# Binding the Clp protease subunit at its strand edge

The target is the proteolytic subunit of the ATP-dependent Clp protease from Bacillales. The site comprises an exposed β-strand, neighbouring helices and several loops, approached by a minibinder with three strands and a helix.

Target: MYINSPGGSTTAGFSIYDTMQFVKPQIHTICTGFAASFASLLLLAGSSGKRCALPNSEIMIHQPHGGAQGQASDIAISARRILQIREKIVRITAERTGQPPEKIEKDMDRDYFMSAEEAKEYGIIDKVITSTP

Starting binder: SHHHHHENEIVVVIMPAPQNPTEADIERAKELGRELWRLVFDEDDPDVVPEANVAILDADGRVWFIVFVRQQ

Predicted starting complex, target first:
């Protein structure tokens, strides 16, 4: 079974994030291939020590994207919502990576791609899974 | 320790999704997720088959999450 959310991806993502924080069991997160945008937020939302990626994975963070059309009041409402979402993402990312919020804001200003090892050093994941004997 | 309490654990596998996933695509993703689950938990017994559920985060149309619940 799968869920398809055609709109408001950050809204659906924060609902998932909140659920991950409310459940009592430990949560292991494992990235393979590519985790971008909100997927990288869910990757870092796993329990400390249990966030992993395969060695050739790529992880990307960026600020929320949005737009508005119509009257000036509609544009203002959209801008306030986007800024609020950005602030939440920065706060969560800083808390879970240990990076300063100002660094997160700067790195998220445009697409910031990381290898699995770079994501570990950044604090998004705890372990790069290898086939070590 | 041999006396620790195992609670249910949740494993979320994050992987790329095709744009129009078929039922076969979902089953392949579940199988890959089980392989990753075995690696994380060092589980070699092929008869241990965790229950899998798949969700797609449609924001990018490219990522799906495969959720396993590890039973006690």

All structures and effects here come from computation, not experiment. Each trial is compared with the best design so far, and its swaps, always in the binder, are kept only where stated.

## The binder's first strand and helix

Trial 1 is M15Q+F65Y. Binder Met15 rests on target Thr32, and binder Phe65 on target Ala39 and Leu42. Predicted binding is weaker. The variant has no reliable pose, so contacts cannot explain the loss, though both swaps add polarity.

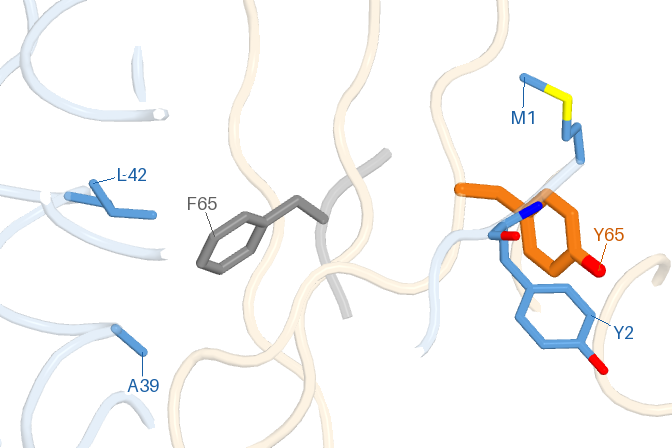
F65Y, laid onto the earlier pose, near target Ala39 and Leu42, with the old side chain gray, the new orange and the target blue. In every panel, a dashed line is a polar contact in that particular model; the text counts only contacts that most of the models share.

Trial 2, V12I+D58R, changes a valine whose backbone pairs with target His28 and Ile30 and an aspartate that grazes target Asn4 and Ser5. Predicted binding is greatly improved, and both swaps are kept. The isoleucine adds packing against target Met20 and Ile27, while the arginine's backbone pairs with target Ile3 and Ser5. Better filling and extra pairing may both contribute.

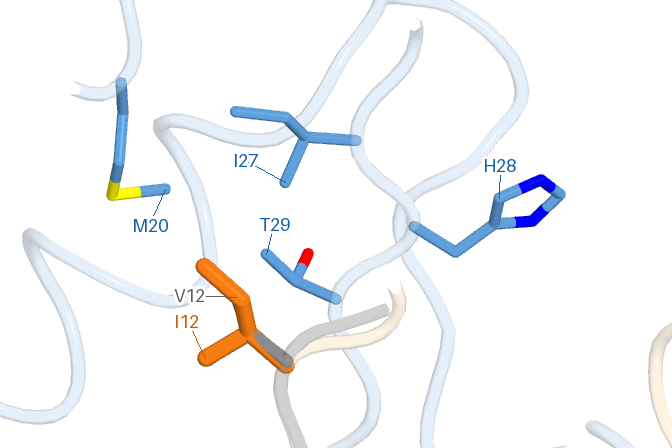
V12I beside target Met20, Ile27, His28 and Thr29.

Trial 3 makes L36F+L39I in the helix, where the first leucine touches target Ile30 and Leu54 and the second target Ile129. The pair is predicted to be tolerated, without gain. Phenylalanine keeps its partners and adds target Thr32; isoleucine moves to target Pro133. This face seems to accept different hydrophobic shapes.

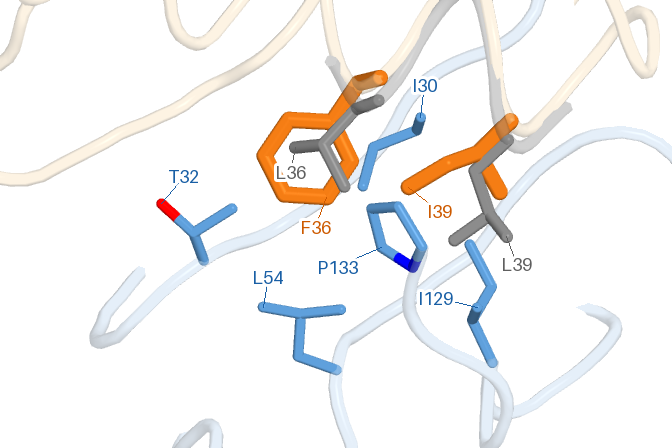
L36F+L39I with target Ile30, Thr32, Leu54, Ile129 and Pro133.

Trial 4 is I14S+P16N. Binder Ile14 pairs with the target strand and reaches target Leu42 and Leu43, while binder Pro16 lies on target Gly33 and Phe34. The change is predicted to be very damaging. Serine keeps the backbone bonds but loses both leucines, and asparagine makes only faint contact, suggesting that pairing needs nonpolar packing alongside it.

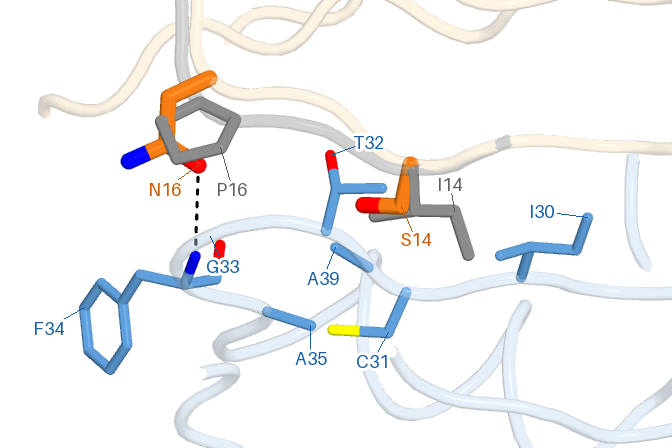
I14S+P16N along target Ile30 to Ala35, with Ala39.

Trial 5, I10F+V11W+A55V, enlarges residues that touch, respectively, target Pro25, His28 and Ile30, and Met1 and Ile3. Predicted binding is much weaker. Tryptophan retains its partners, but the other two lose their packing, and the binder helix gives up contacts with target His28 and Ile30. Crowding is a plausible cause.

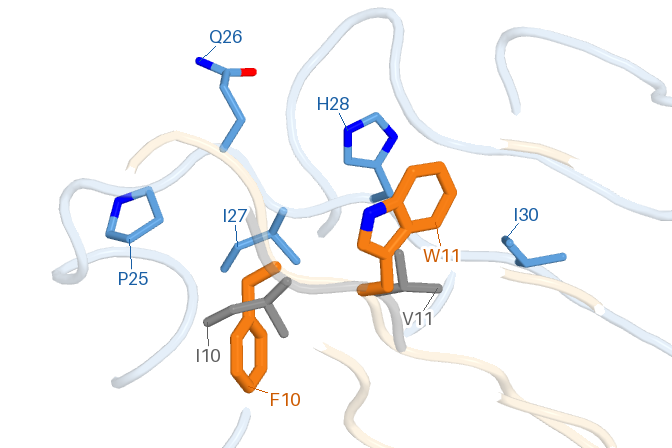
I10F+V11W along target Pro25 to His28, with Ile30.

## The binder's second and third strands

Trial 6 combines L36K+R58S+I66V. The leucine covers target Ile30 and Leu54, the arginine pairs with target Ile3 and Ser5, and the isoleucine meets target Leu42. This is computed to be strongly unfavorable. The pose shifts, lysine trades target Ile30 for Thr32, and serine and valine lose steady contact. Several supports apparently weaken together.

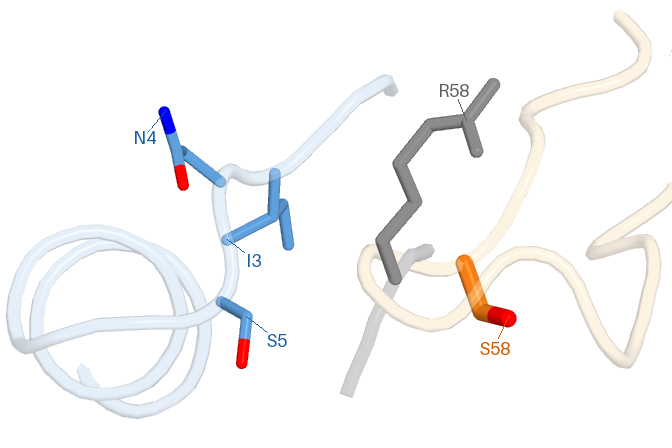
R58S beside target Ile3, Asn4 and Ser5.

In trial 7, M15S+R62H, the methionine starts on target Thr32 and the arginine on target Phe34. Predicted binding is essentially unchanged. Histidine still touches Phe34, while serine only brushes Thr32. The methionine thus seems dispensable, which casts suspicion on F65Y in trial 1 without isolating it.

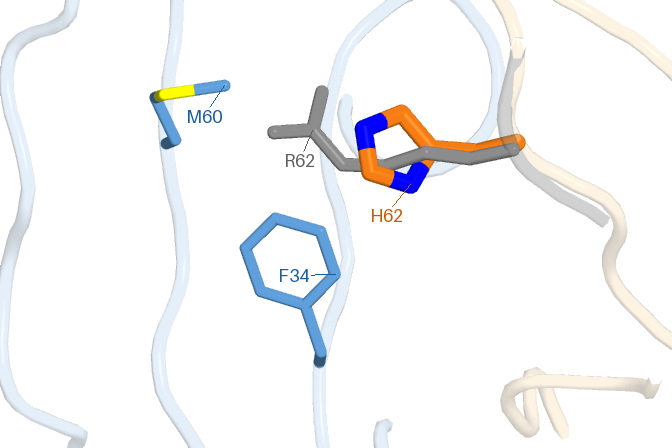
R62H near target Phe34 and Met60.

Trial 8 is E9D+W64H+I66L. The glutamate hydrogen-bonds to target His28, the tryptophan bonds to the backbone of target Phe34 and covers the stretch through Ser37 as well as Ala39, and the isoleucine touches target Leu42. The set is predicted to be advantageous and is carried forward. Aspartate and leucine preserve the His28 and Leu42 contacts. Histidine covers less surface but adds a bond to the backbone of target Ala36, a possible source of the gain.

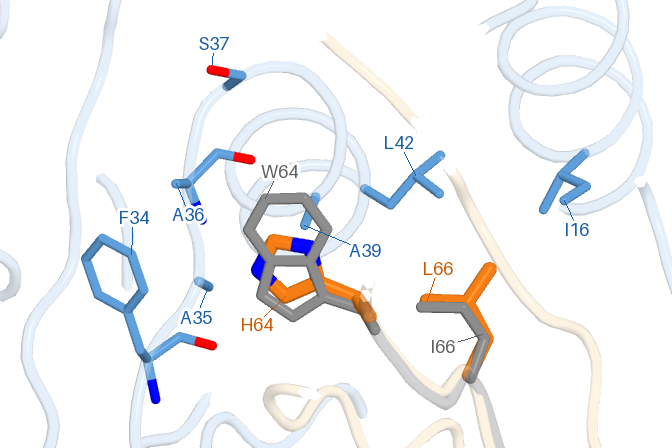
W64H+I66L near target Ile16, Phe34 to Ser37, Ala39 and Leu42.

Trial 9 brings P16I+N53V+L57Y. The proline sits on target Gly33 and Phe34, the asparagine has no stable partner, and the leucine lies against target Phe38 and Ala39. Predicted binding is sharply reduced. Isoleucine keeps only Phe34, valine pairs with target Ile3, and tyrosine lies instead on target Ser5 and Pro6. Binder Asp60 also loses contacts with target Ser37 and His65, so the larger ring may be unsettling this region.

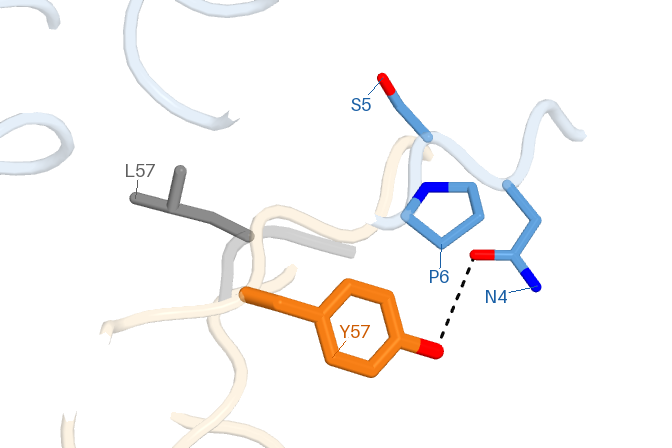
L57Y, with the old binder laid onto the new pose, near target Asn4, Ser5 and Pro6.

Trial 10 is V11S+R58T. The valine rests on target His28 and Ile30; the arginine now touches target Gly7 and pairs with Gly8. The swaps are predicted to be very harmful. No dependable pose emerges, leaving the cause uncertain, although both positions have also been changed in earlier large losses.

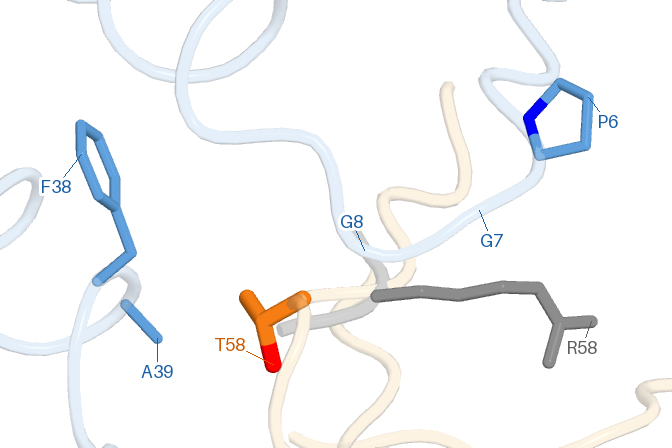
R58T, laid onto the earlier pose, near target Pro6, Gly7, Gly8, Phe38 and Ala39.

## The hydrophobic patch and its rim

Trial 11, I14L+L32V+V54I, alters the isoleucine on target Leu42 and Leu43, a leucine skimming target Thr32, and a valine skimming the target's N-terminus. Together they are predicted to be harmless. The new leucine keeps its backbone pairing and touches target Ala39 and Leu43, while the other two remain marginal. Unlike serine, leucine presumably still fills this nonpolar space.

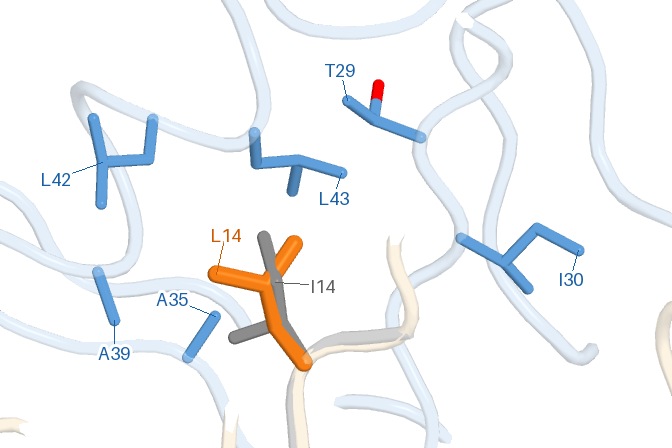
I14L among target Thr29, Ile30, Ala35, Ala39, Leu42 and Leu43.

Trial 12 is L39A+E51Q+R62T. The leucine by now only grazes target Ile129 and Thr132, the glutamate has no lasting contact, and the arginine lies on target Phe34 and Ala36. Predicted binding is about unchanged. Alanine and threonine touch the target lightly and glutamine stays free, so these positions probably carry little load.

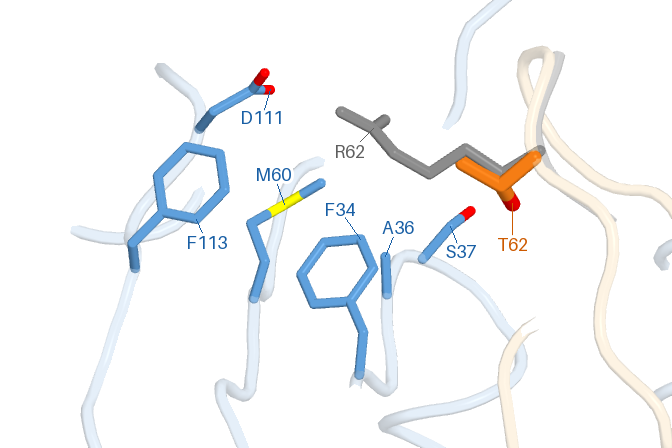
R62T near target Phe34, Ala36, Ser37, Met60, Asp111 and Phe113.

In trial 13, V13F+L39F+V40G, the first two residues lightly touch target Ile30 and Ile129, respectively, and Thr32 and Thr132 beside them, while binder Val40 sits against target His28 and Ile30. The combination is computed to be unfavorable. The phenylalanines reach target Ile30 and Ser131, but glycine loses contact, and binder Met15 and Pro16 lose their packing. Glycine may also destabilize the helix.

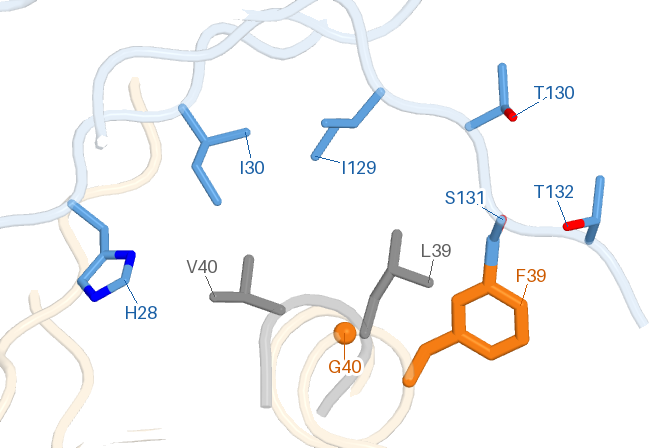
L39F+V40G with target His28, Ile30 and Ile129 to Thr132.

## The loops flanking the strands

Trial 14 is D9T+I56N+L66I. The aspartate hydrogen-bonds to target His28, the isoleucine brushes target Tyr2 through Ser5, and the leucine touches target Leu42. Predicted binding is far weaker. All the replacements make only glancing contact, and binder Asp60 loses contacts with target Ser37 and His65. Isoleucine served at binder position 66 before, so the other swaps are likelier causes.

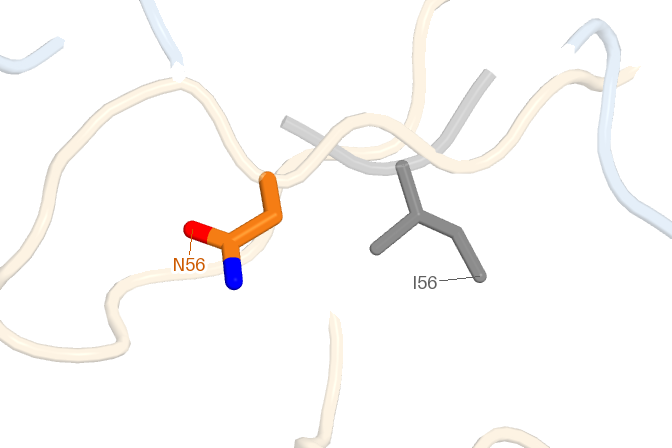
I56N, with the old binder laid onto the new pose and no target residue close enough to draw.

Trial 15, D60E+F68I, changes an aspartate bonded to target Ser37 and the His65 backbone, and a phenylalanine grazing target Ile16. This is predicted to be tolerated, with no benefit. Glutamate keeps those bonds and adds one to target His62, while isoleucine merely brushes target Met1. Either acid seems able to serve here.

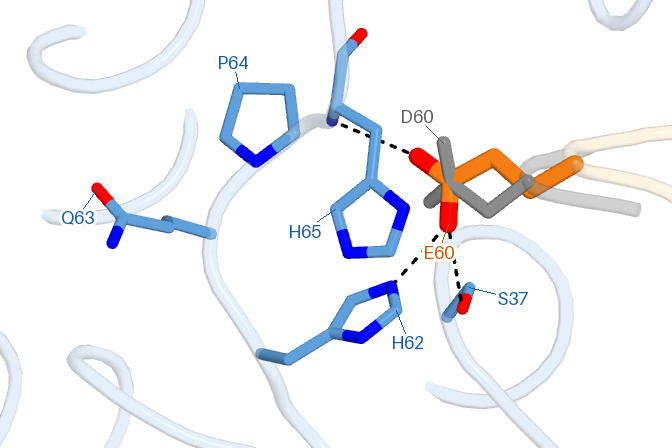
D60E beside target Ser37 and His62 to His65.

Trial 16 is D9N+I10T+H64Q. The aspartate bonds to target His28, the isoleucine touches target Pro25 and pairs with Gln26 and His28, and the histidine bonds to the backbones of target Phe34 and Ala36. Predicted binding is reduced. Asparagine disengages, threonine keeps only the His28 pairing, and glutamine only the Ala36 bond. Any of these losses could contribute.

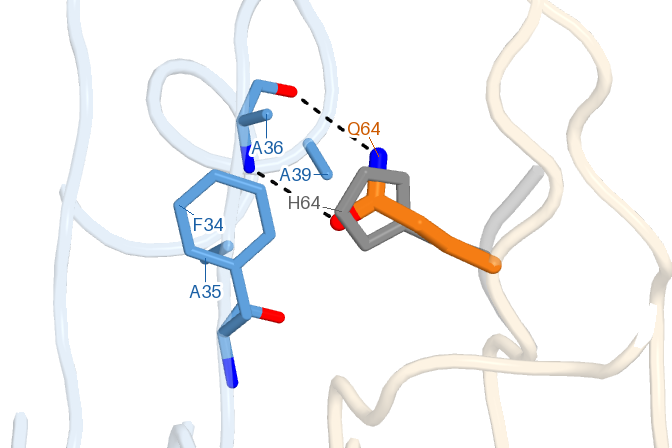
H64Q beside target Phe34, Ala35, Ala36 and Ala39.

## What the target wants

The best design overall comes from trial 8 and carries E9D+V12I+D58R+W64H+I66L. Its modelled interface is confident, and its predicted binding is much stronger than the starting binder's.

Final binder: SHHHHHENDIVIVIMPAPQNPTEADIERAKELGRELWRLVFDEDDPDVVPEANVAILRADGRVHFLVFVRQQ

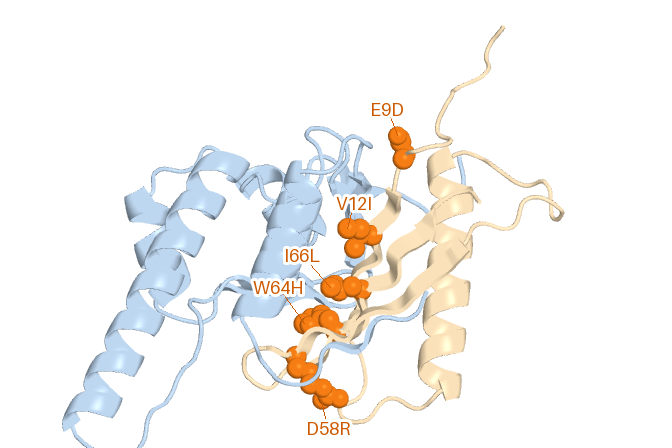
The whole final complex, with the target pale blue, the binder pale orange and side chains that differ from the start as orange spheres.

The predictions favor a binder strand paired with target Gln26 through Thr32 and lined with aliphatic side chains. Binder Ile10 covers target Pro25, Val11 covers His28 and Ile30, Ile12 reaches Met20 and Ile27, and isoleucine or leucine at binder position 14 meets Leu43. Binder Pro16, Leu57 and Leu66, with hydrophobic helix positions 36 and 40, extend this packing.

Around it, the models favor an acid at binder position 9 for target His28, another at 60 for target Ser37 and His65, histidine at 64 for the target's loop backbone, and arginine at 58. Binder positions 15, 39 and 62 appear permissive.

Because swaps always came in groups, individual assignments remain inferences. The predictions argue against polar replacements at the nonpolar contacts, aromatic bulk at binder positions 10, 11, 13 and 57, and glycine on the helix's contact face.